# Minibinder replacements against a lipocalin-like protein

The target was a lipocalin-like domain-containing protein from Intrasporangiaceae, possibly just one domain of it.

Target sequence: MDLLGQLEGTWHIVATTFPMWLSGKRTSPTFTYARRGDALEDDVAFQSGGRTKHIRGIDTPTGPTSFEWRGNGLLKVLSSRWQVTHLADDRSCAIITFDKTLFTPAGVDVISRSAAPDDAMWRAIDEELARQGNAGVQRLTPNAVREPS

Starting 93-residue minibinder: QDYLEFLQHMDVDHDALADEAVKEGKLSKRTARKMKRAFKKVLKTLTDEEREKLAKLVMKMFEIIEDEDYSEEKEKELDKEIDEFVKEVEKRQ

In silico complex, binder last:
């Protein structure tokens, strides 16, 4: 199965460097990918103000593990360059790195099929982040079901 | 404005943005050409503070494009803010 097929479906963002996720204003962020020919349809979804919000675009391969994102419609004037720098053998999680832009430094998202990775998965993720030299990646708290006492 | 904060993480094609605003009927061709020339002149030399101000101008442009109706008043305000931004950058140089 090629990389596009391996990425298809929904991934929860479980750790990140990006303030938009870390602020707590936008919760339960996901990436959903659907293959369209040699590209991926891309749906970034999250909860904000009690509503589900979406930012949609197209990911076009620019190399074996790299992509350029472009927004749909009016957002087509926006672009981002990103790479899969790690994909677990069982496809349970991945590390996505983003090139710097005019406005922000390079960043990292850790994505997972599960909204709540177990300890073994976190151990593997943390080892790979350290190997890549990626600092400042912070875990996102899953949207709470009420805390057990 | 959740997607406006998302925009801060993206590269923006400023010429394409101006062209899209004209195509959507939200800016005149004259204003778009002025904007393209102004940004080309100043983008090579921006400080971090100036880049942040530019990002805010880009966000305002997206808000204008996303409005259902054309607003001459919003276009005039954007034009004034672009002029002020360019003057500030040129004065520093």
């Amino acid at each position: 199965m090629d990389l596009l097929g391996q990425l298809e479906g929904t991934w929860h963002i479980v750790a990140t460097t990006f303030p938009m996720w870390l602020s707590g204003k936008r919760t339960s962020p996901t990436f959903t990918y659907a293959r369209r020919g040699d590209a991926l349809e891309d749906d970034v979804a999250f909860q904000s103000g009690g509503r589900t919000k979406h930012i949609r675009g197209i990911d076009t391969p620019t190399g074996p593990t790299s992509f350029e994102w472009r927004g749909n419609g009016l957002l087509k004037v926006l672009s981002s360059r990103w790479q899969v720098t790690h994909l677990a053998d069982d496809r349970s999680c991945a590390i996505i790195t983003f090139d710097k832009t005019l406005f922000t430094p390079a960043g990292v998202d850790v994505i997972s099929r599960s909204a709540a990775p177990d300890d073994a998965m976190w151990r593997a993720i943390d080892e790979e982040l350290a190997r890549q030299g990626n600092a400042g990646v912070q875990r996102l708290t899953p949207n709470a079901v009420r805390e057990p006492s | 404005q959740d997607y406006l904060e998302f925009l801060q993480h993206m590269d923006v094609d400023h010429d394409a943005l101006a062209d899209e605003a004209v195509k959507e009927g939200k800016l005149s061709k004259r204003t778009a050409r002025k904007m393209k020339r102004a940004f080309k002149k100043v983008l090579k030399t921006l400080t971090d503070e100036e880049r942040e101000k530019l990002a805010k101008l880009v966000m305002k442009m997206f808000e204008i494009i996303e409005d259902e109706d054309y607003s001459e008043e919003k276009e005039k305000e954007l034009d004034k803010e672009i002029d002020e931004f360019v003057k500030e950058v040129e004065k520093r140089q």

The site on the target included a helical stretch at L74–V77, strand residues such as W69 and L78–S80, a loop at K100–T104, and a patch around M20 and R26. The binder met it with helices 1, 2 and 4 and the loop after helix 1.

All structures and outcomes were computed, with effects judged by comparing predicted interfaces; nothing was measured. Each mutant was compared with the parent, the best design up to that point.

## D11A

D11A was a poorer predicted binder. In the binder's loop, D11 had formed a salt bridge with target R81, touched T101, and hydrogen-bonded to the backbones of S79 and L102. The mutant could not be placed reliably. Alanine retains the backbone groups, so the polar side chain may have helped position this loop.

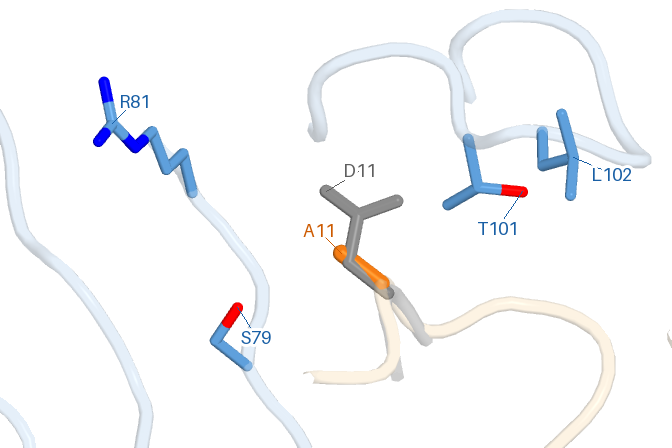
D11A beside target S79, R81, T101 and L102, with the old side chain gray, the new one orange and the target's residues blue. Each close-up shows one of several predicted models, with close polar atoms joined by dashes; the text goes by what most predictions agree on, which may be fewer bonds.

## M10W/D13E

M10W/D13E ranked lower. Binder M10 had nestled against target W69, L78 and S80, while D13, in the same loop, paired its backbone with V77. No dependable binding mode emerged. Tryptophan may have been too bulky, or glutamate may have disturbed the loop.

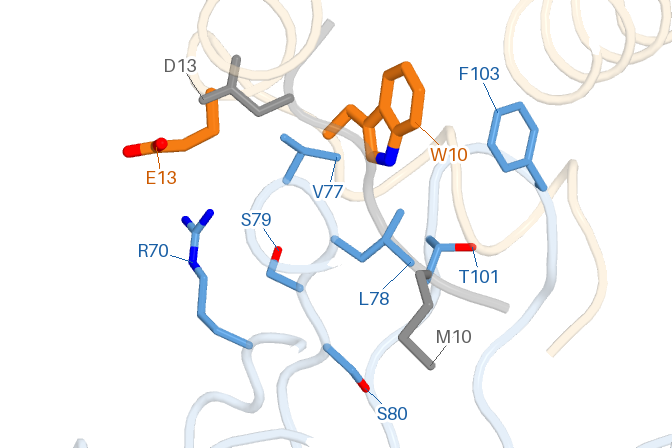
M10W/D13E laid onto the parent's pose, near target V77, L78, S79 and S80.

## L54F

L54F left predicted binding about the same and was not kept. In helix 4, L54 had only grazed target L102, whereas phenylalanine reached both L102 and F103. Binder H9 lost contact with target T104, and binder E24 with L74, perhaps offsetting the addition.

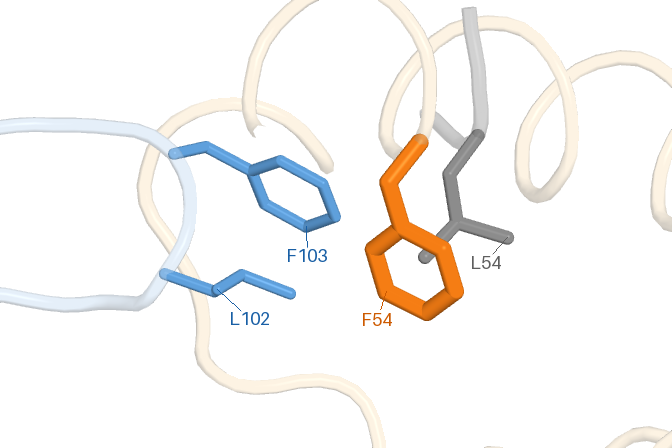
L54F with target L102 and F103.

## A55L

A55L brought a large predicted gain and became the parent. Both side chains met target F103 from helix 4, but leucine probably covered more of the aromatic ring. Binder L54 now reached F103 too, and binder Q8 gained contact and a backbone hydrogen bond with T104. A few contacts disappeared, including binder D11's hydrogen bond to L102.

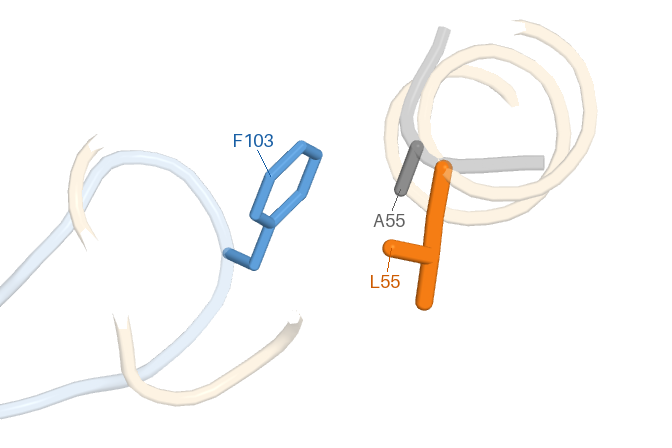
A55L with target F103.

## L55T/E66M

L55T/E66M was a much poorer predicted binder. Threonine still touched target F103, but binder L54 no longer did, and hydrogen bonds to T101 and L102 vanished. Position 66, also in helix 4, only brushed target L74 either way. The smaller, more polar threonine was the likelier cause, though it was not tested alone.

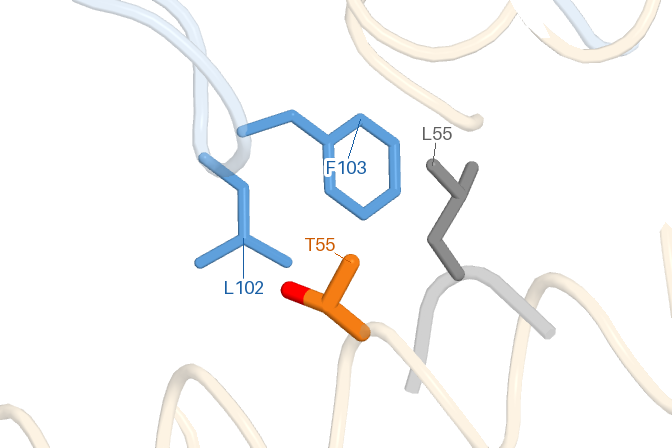
L55T with target L102 and F103.

## L17P

L17P was predicted to diminish binding sharply. L17 had rested on target V77 from helix 2, and the mutant's placement was uncertain. Proline lacks the amide hydrogen needed within a helix, so it probably distorted helix 2 as well as removing a hydrophobic contact.

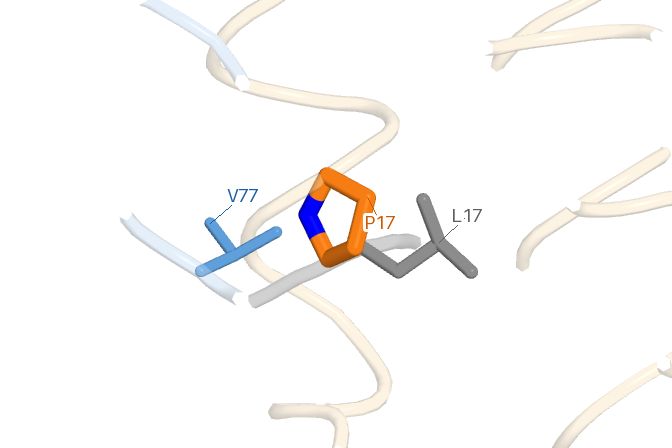
L17P with target V77.

## M10E

M10E produced a large predicted loss, with no trustworthy model of the complex. Binder M10 had occupied a mostly nonpolar spot formed by target W69, L78 and S80. Burying a carboxylate there would probably strip it of water without offering a compensating charge.

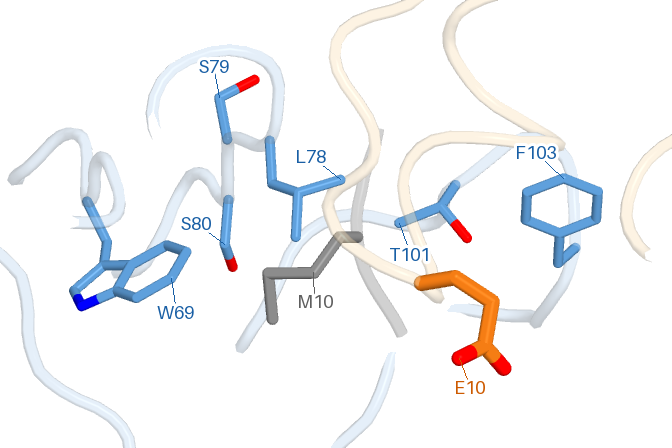
M10E laid onto the parent's pose, near target W69, L78 and S80.

## D11K/E20D

D11K/E20D was inferior by the score. Lysine kept the backbone bond to target S79 but lost the T101 contact and the salt bridge to R81, whose charge it shared. In helix 2, the shorter aspartate gave up E20's salt bridge to target K76 and its contact with L74. Either replacement could have been responsible.

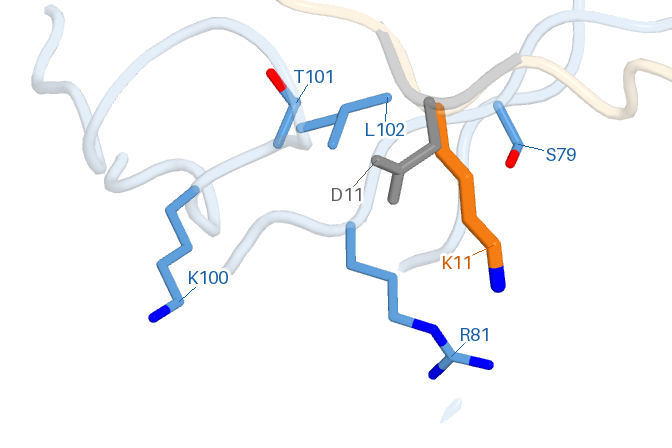
D11K with target S79, R81 and T101.

## K23I/L55E

K23I/L55E ranked far lower and yielded no reliable arrangement. Removing K23 from helix 2 should have eased repulsion from target K76, but L55E put a charge where leucine had covered target F103. The latter seemed the more plausible liability, although their effects were not separated.

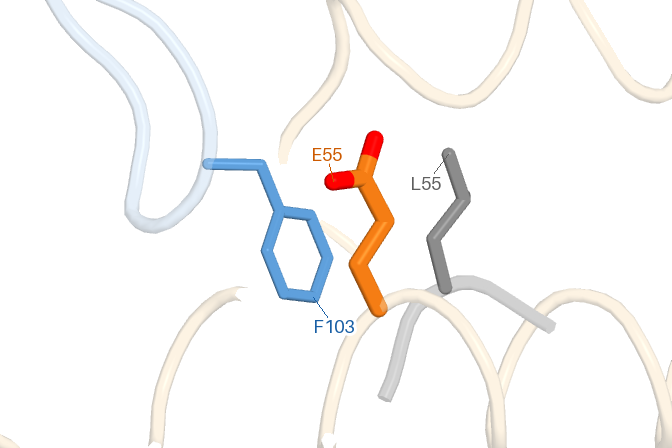
L55E with target F103.

## D11N

D11N was predicted to boost binding and joined A55L in the parent. Asparagine preserved the backbone bond to target S79 while losing the R81 salt bridge and the T101 contact, so the contacts did not explain the gain. The salt bridge was evidently dispensable. Aspartate and asparagine both suit tight turns, and the neutral one may have been easier to bury partly.

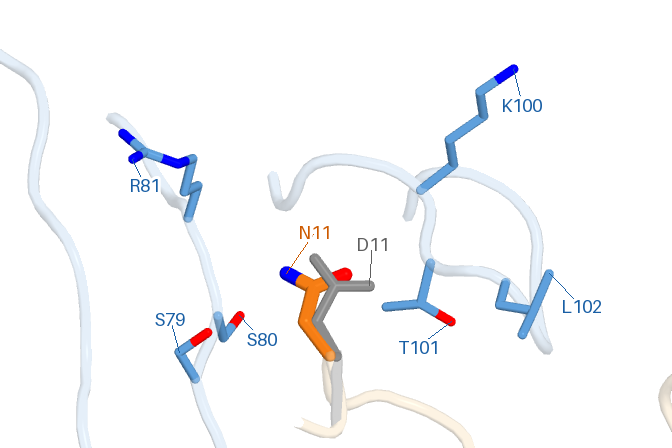
D11N with target S79, R81 and T101.

## Q8M/M10F

Q8M/M10F ranked lower. Methionine in helix 1 added contact with target P19 but lost Q8's backbone hydrogen bond to T104. F10 met the same target residues as M10: W69, L78 and S80. Binder D2 also lost contacts with target R26, F46 and S48. This pair alone could not show which replacement was costly.

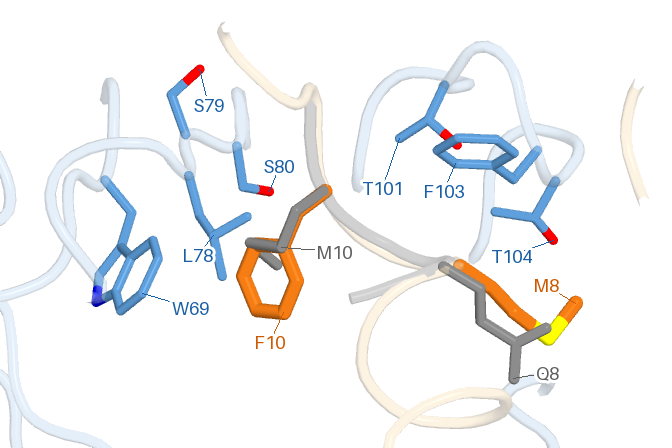
Q8M/M10F with target W69, L78, S80, T101 and T104.

## N11V/A16W

N11V/A16W was far inferior by the score, and its position on the target was unresolved. Binder N11 had paired with the backbone of target S79, and A16 had sat against V77 from helix 2. Branched valine may have strained the loop, or tryptophan may have overfilled the space beside V77.

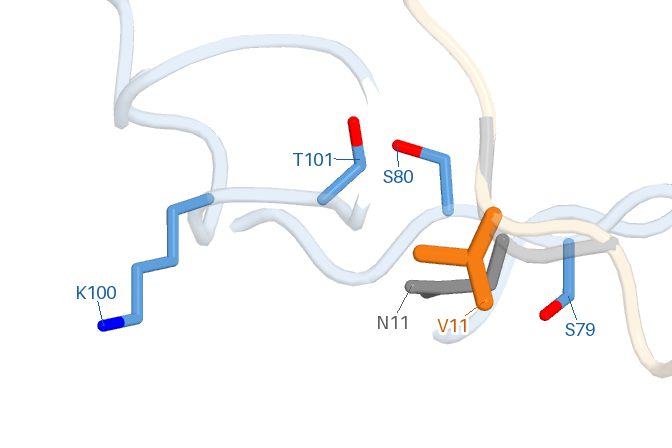
N11V with target S79, S80, K100 and T101.

## Q8M

Q8M alone gave a predicted loss. Methionine retained the backbone hydrogen bonds to target T101 and T104 and still leaned on T104, so the local contacts offered no explanation. Elsewhere in helix 1, Y3 lost contact with target L75, hinting at a shift of the helix.

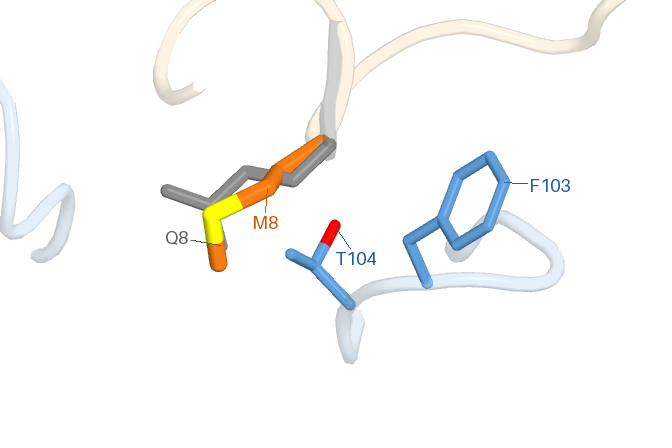
Q8M with target F103 and T104.

## E66V

E66V was predicted to weaken binding greatly. Both residues touched target L74 from helix 4. Binder F62 gained contact with L75 and binder Q8 lost contact with T104, small changes for so large an effect. Valine's poor fit to helices, or the lost charge, may have mattered.

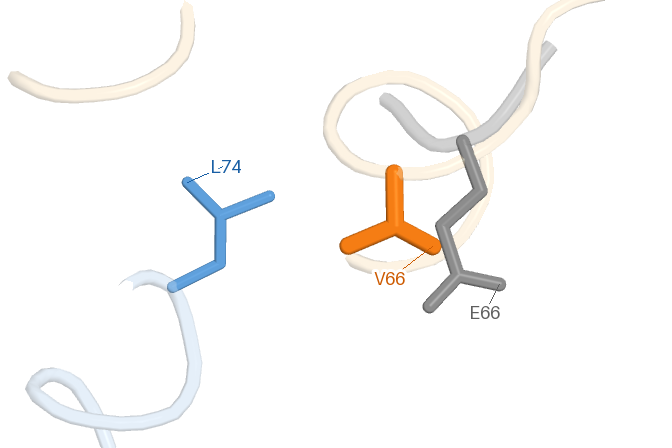
E66V with target L74.

## M10F/R51K

M10F/R51K was a better predicted binder, and both replacements were carried forward. F10 kept the contacts with target W69, L78 and S80, where an aromatic ring may have fitted more snugly. In helix 4, K51 lay against target L102 as arginine had. Binder D2 moved from target R26 and F46 toward K53 and H54, while binder F6 picked up R26. Neither replacement was tested alone, so the credit belonged to the pair.

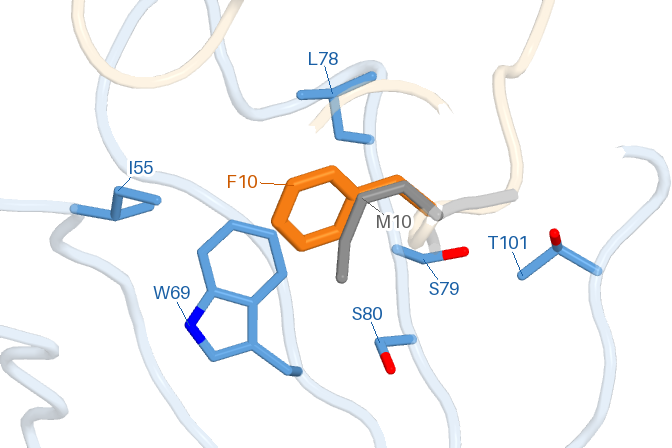
M10F with target I55, W69, L78 and S80.

## Q8M with M10F/R51K

Q8M ranked lower on this parent as well. Methionine kept the backbone hydrogen bond to target T101 but lost the one to T104, along with Q8's contacts with F103 and T104. Binder Y3 again left target L75, and binder D2 left K53 and H54. Glutamine may have seated helix 1 better against the target's loop.

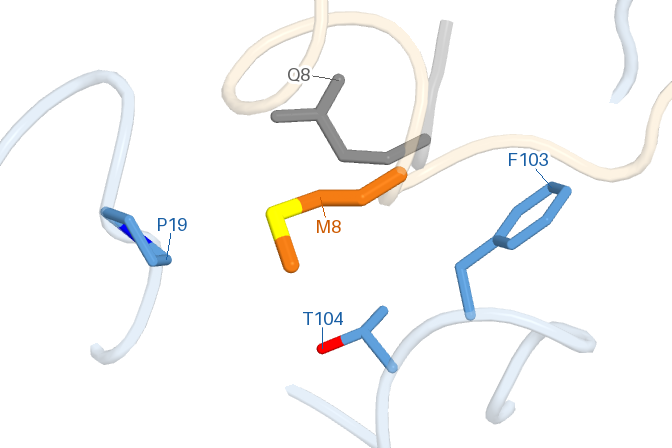
Q8M with target P19, F103 and T104.

## The resulting design

The best design carried M10F/D11N/R51K/A55L. It ranked far above the start, with a confidently predicted interface.

Final sequence: QDYLEFLQHFNVDHDALADEAVKEGKLSKRTARKMKRAFKKVLKTLTDEEKEKLLKLVMKMFEIIEDEDYSEEKEKELDKEIDEFVKEVEKRQ

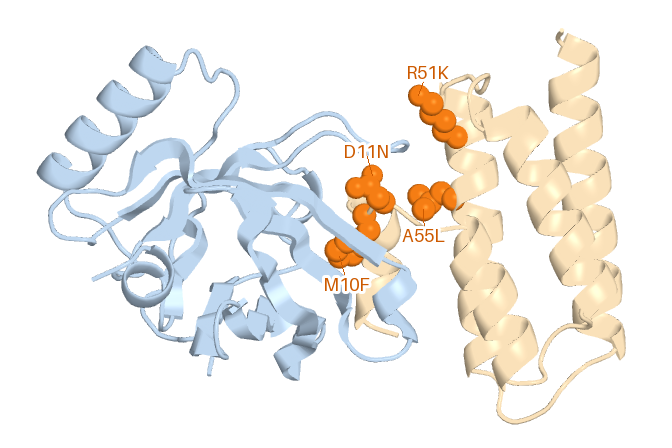
The whole final complex, with the target pale blue, the binder pale orange and the side chains that differ from the start as orange spheres.

## What the predictions favored

The predictions favored hydrophobic cover in three places. Leucine at binder position 55 against target F103 gave the clearest gain. Phenylalanine or methionine at binder position 10 suited target W69, L78 and S80. Binder A16, L17 and F62 covered target V77, with F62 also reaching L74 and L78.

Between these patches, binder positions 11 and 13 paired with the backbones of target S79 and V77. Position 11 did best with small, polar asparagine, followed by aspartate. Glutamine at binder position 8 was preferred beside target T104, and the best design retained binder E20's salt bridge to K76.

The replacements to avoid were glutamate at binder position 10, alanine at 11, proline at 17, methionine at 8 and valine at 66. Polar or charged residues at 55 and tryptophan at 10 or 16 also looked unfavorable, though only in double mutants. Added hydrophobicity was no general remedy: L54F made new contacts without improving predicted binding.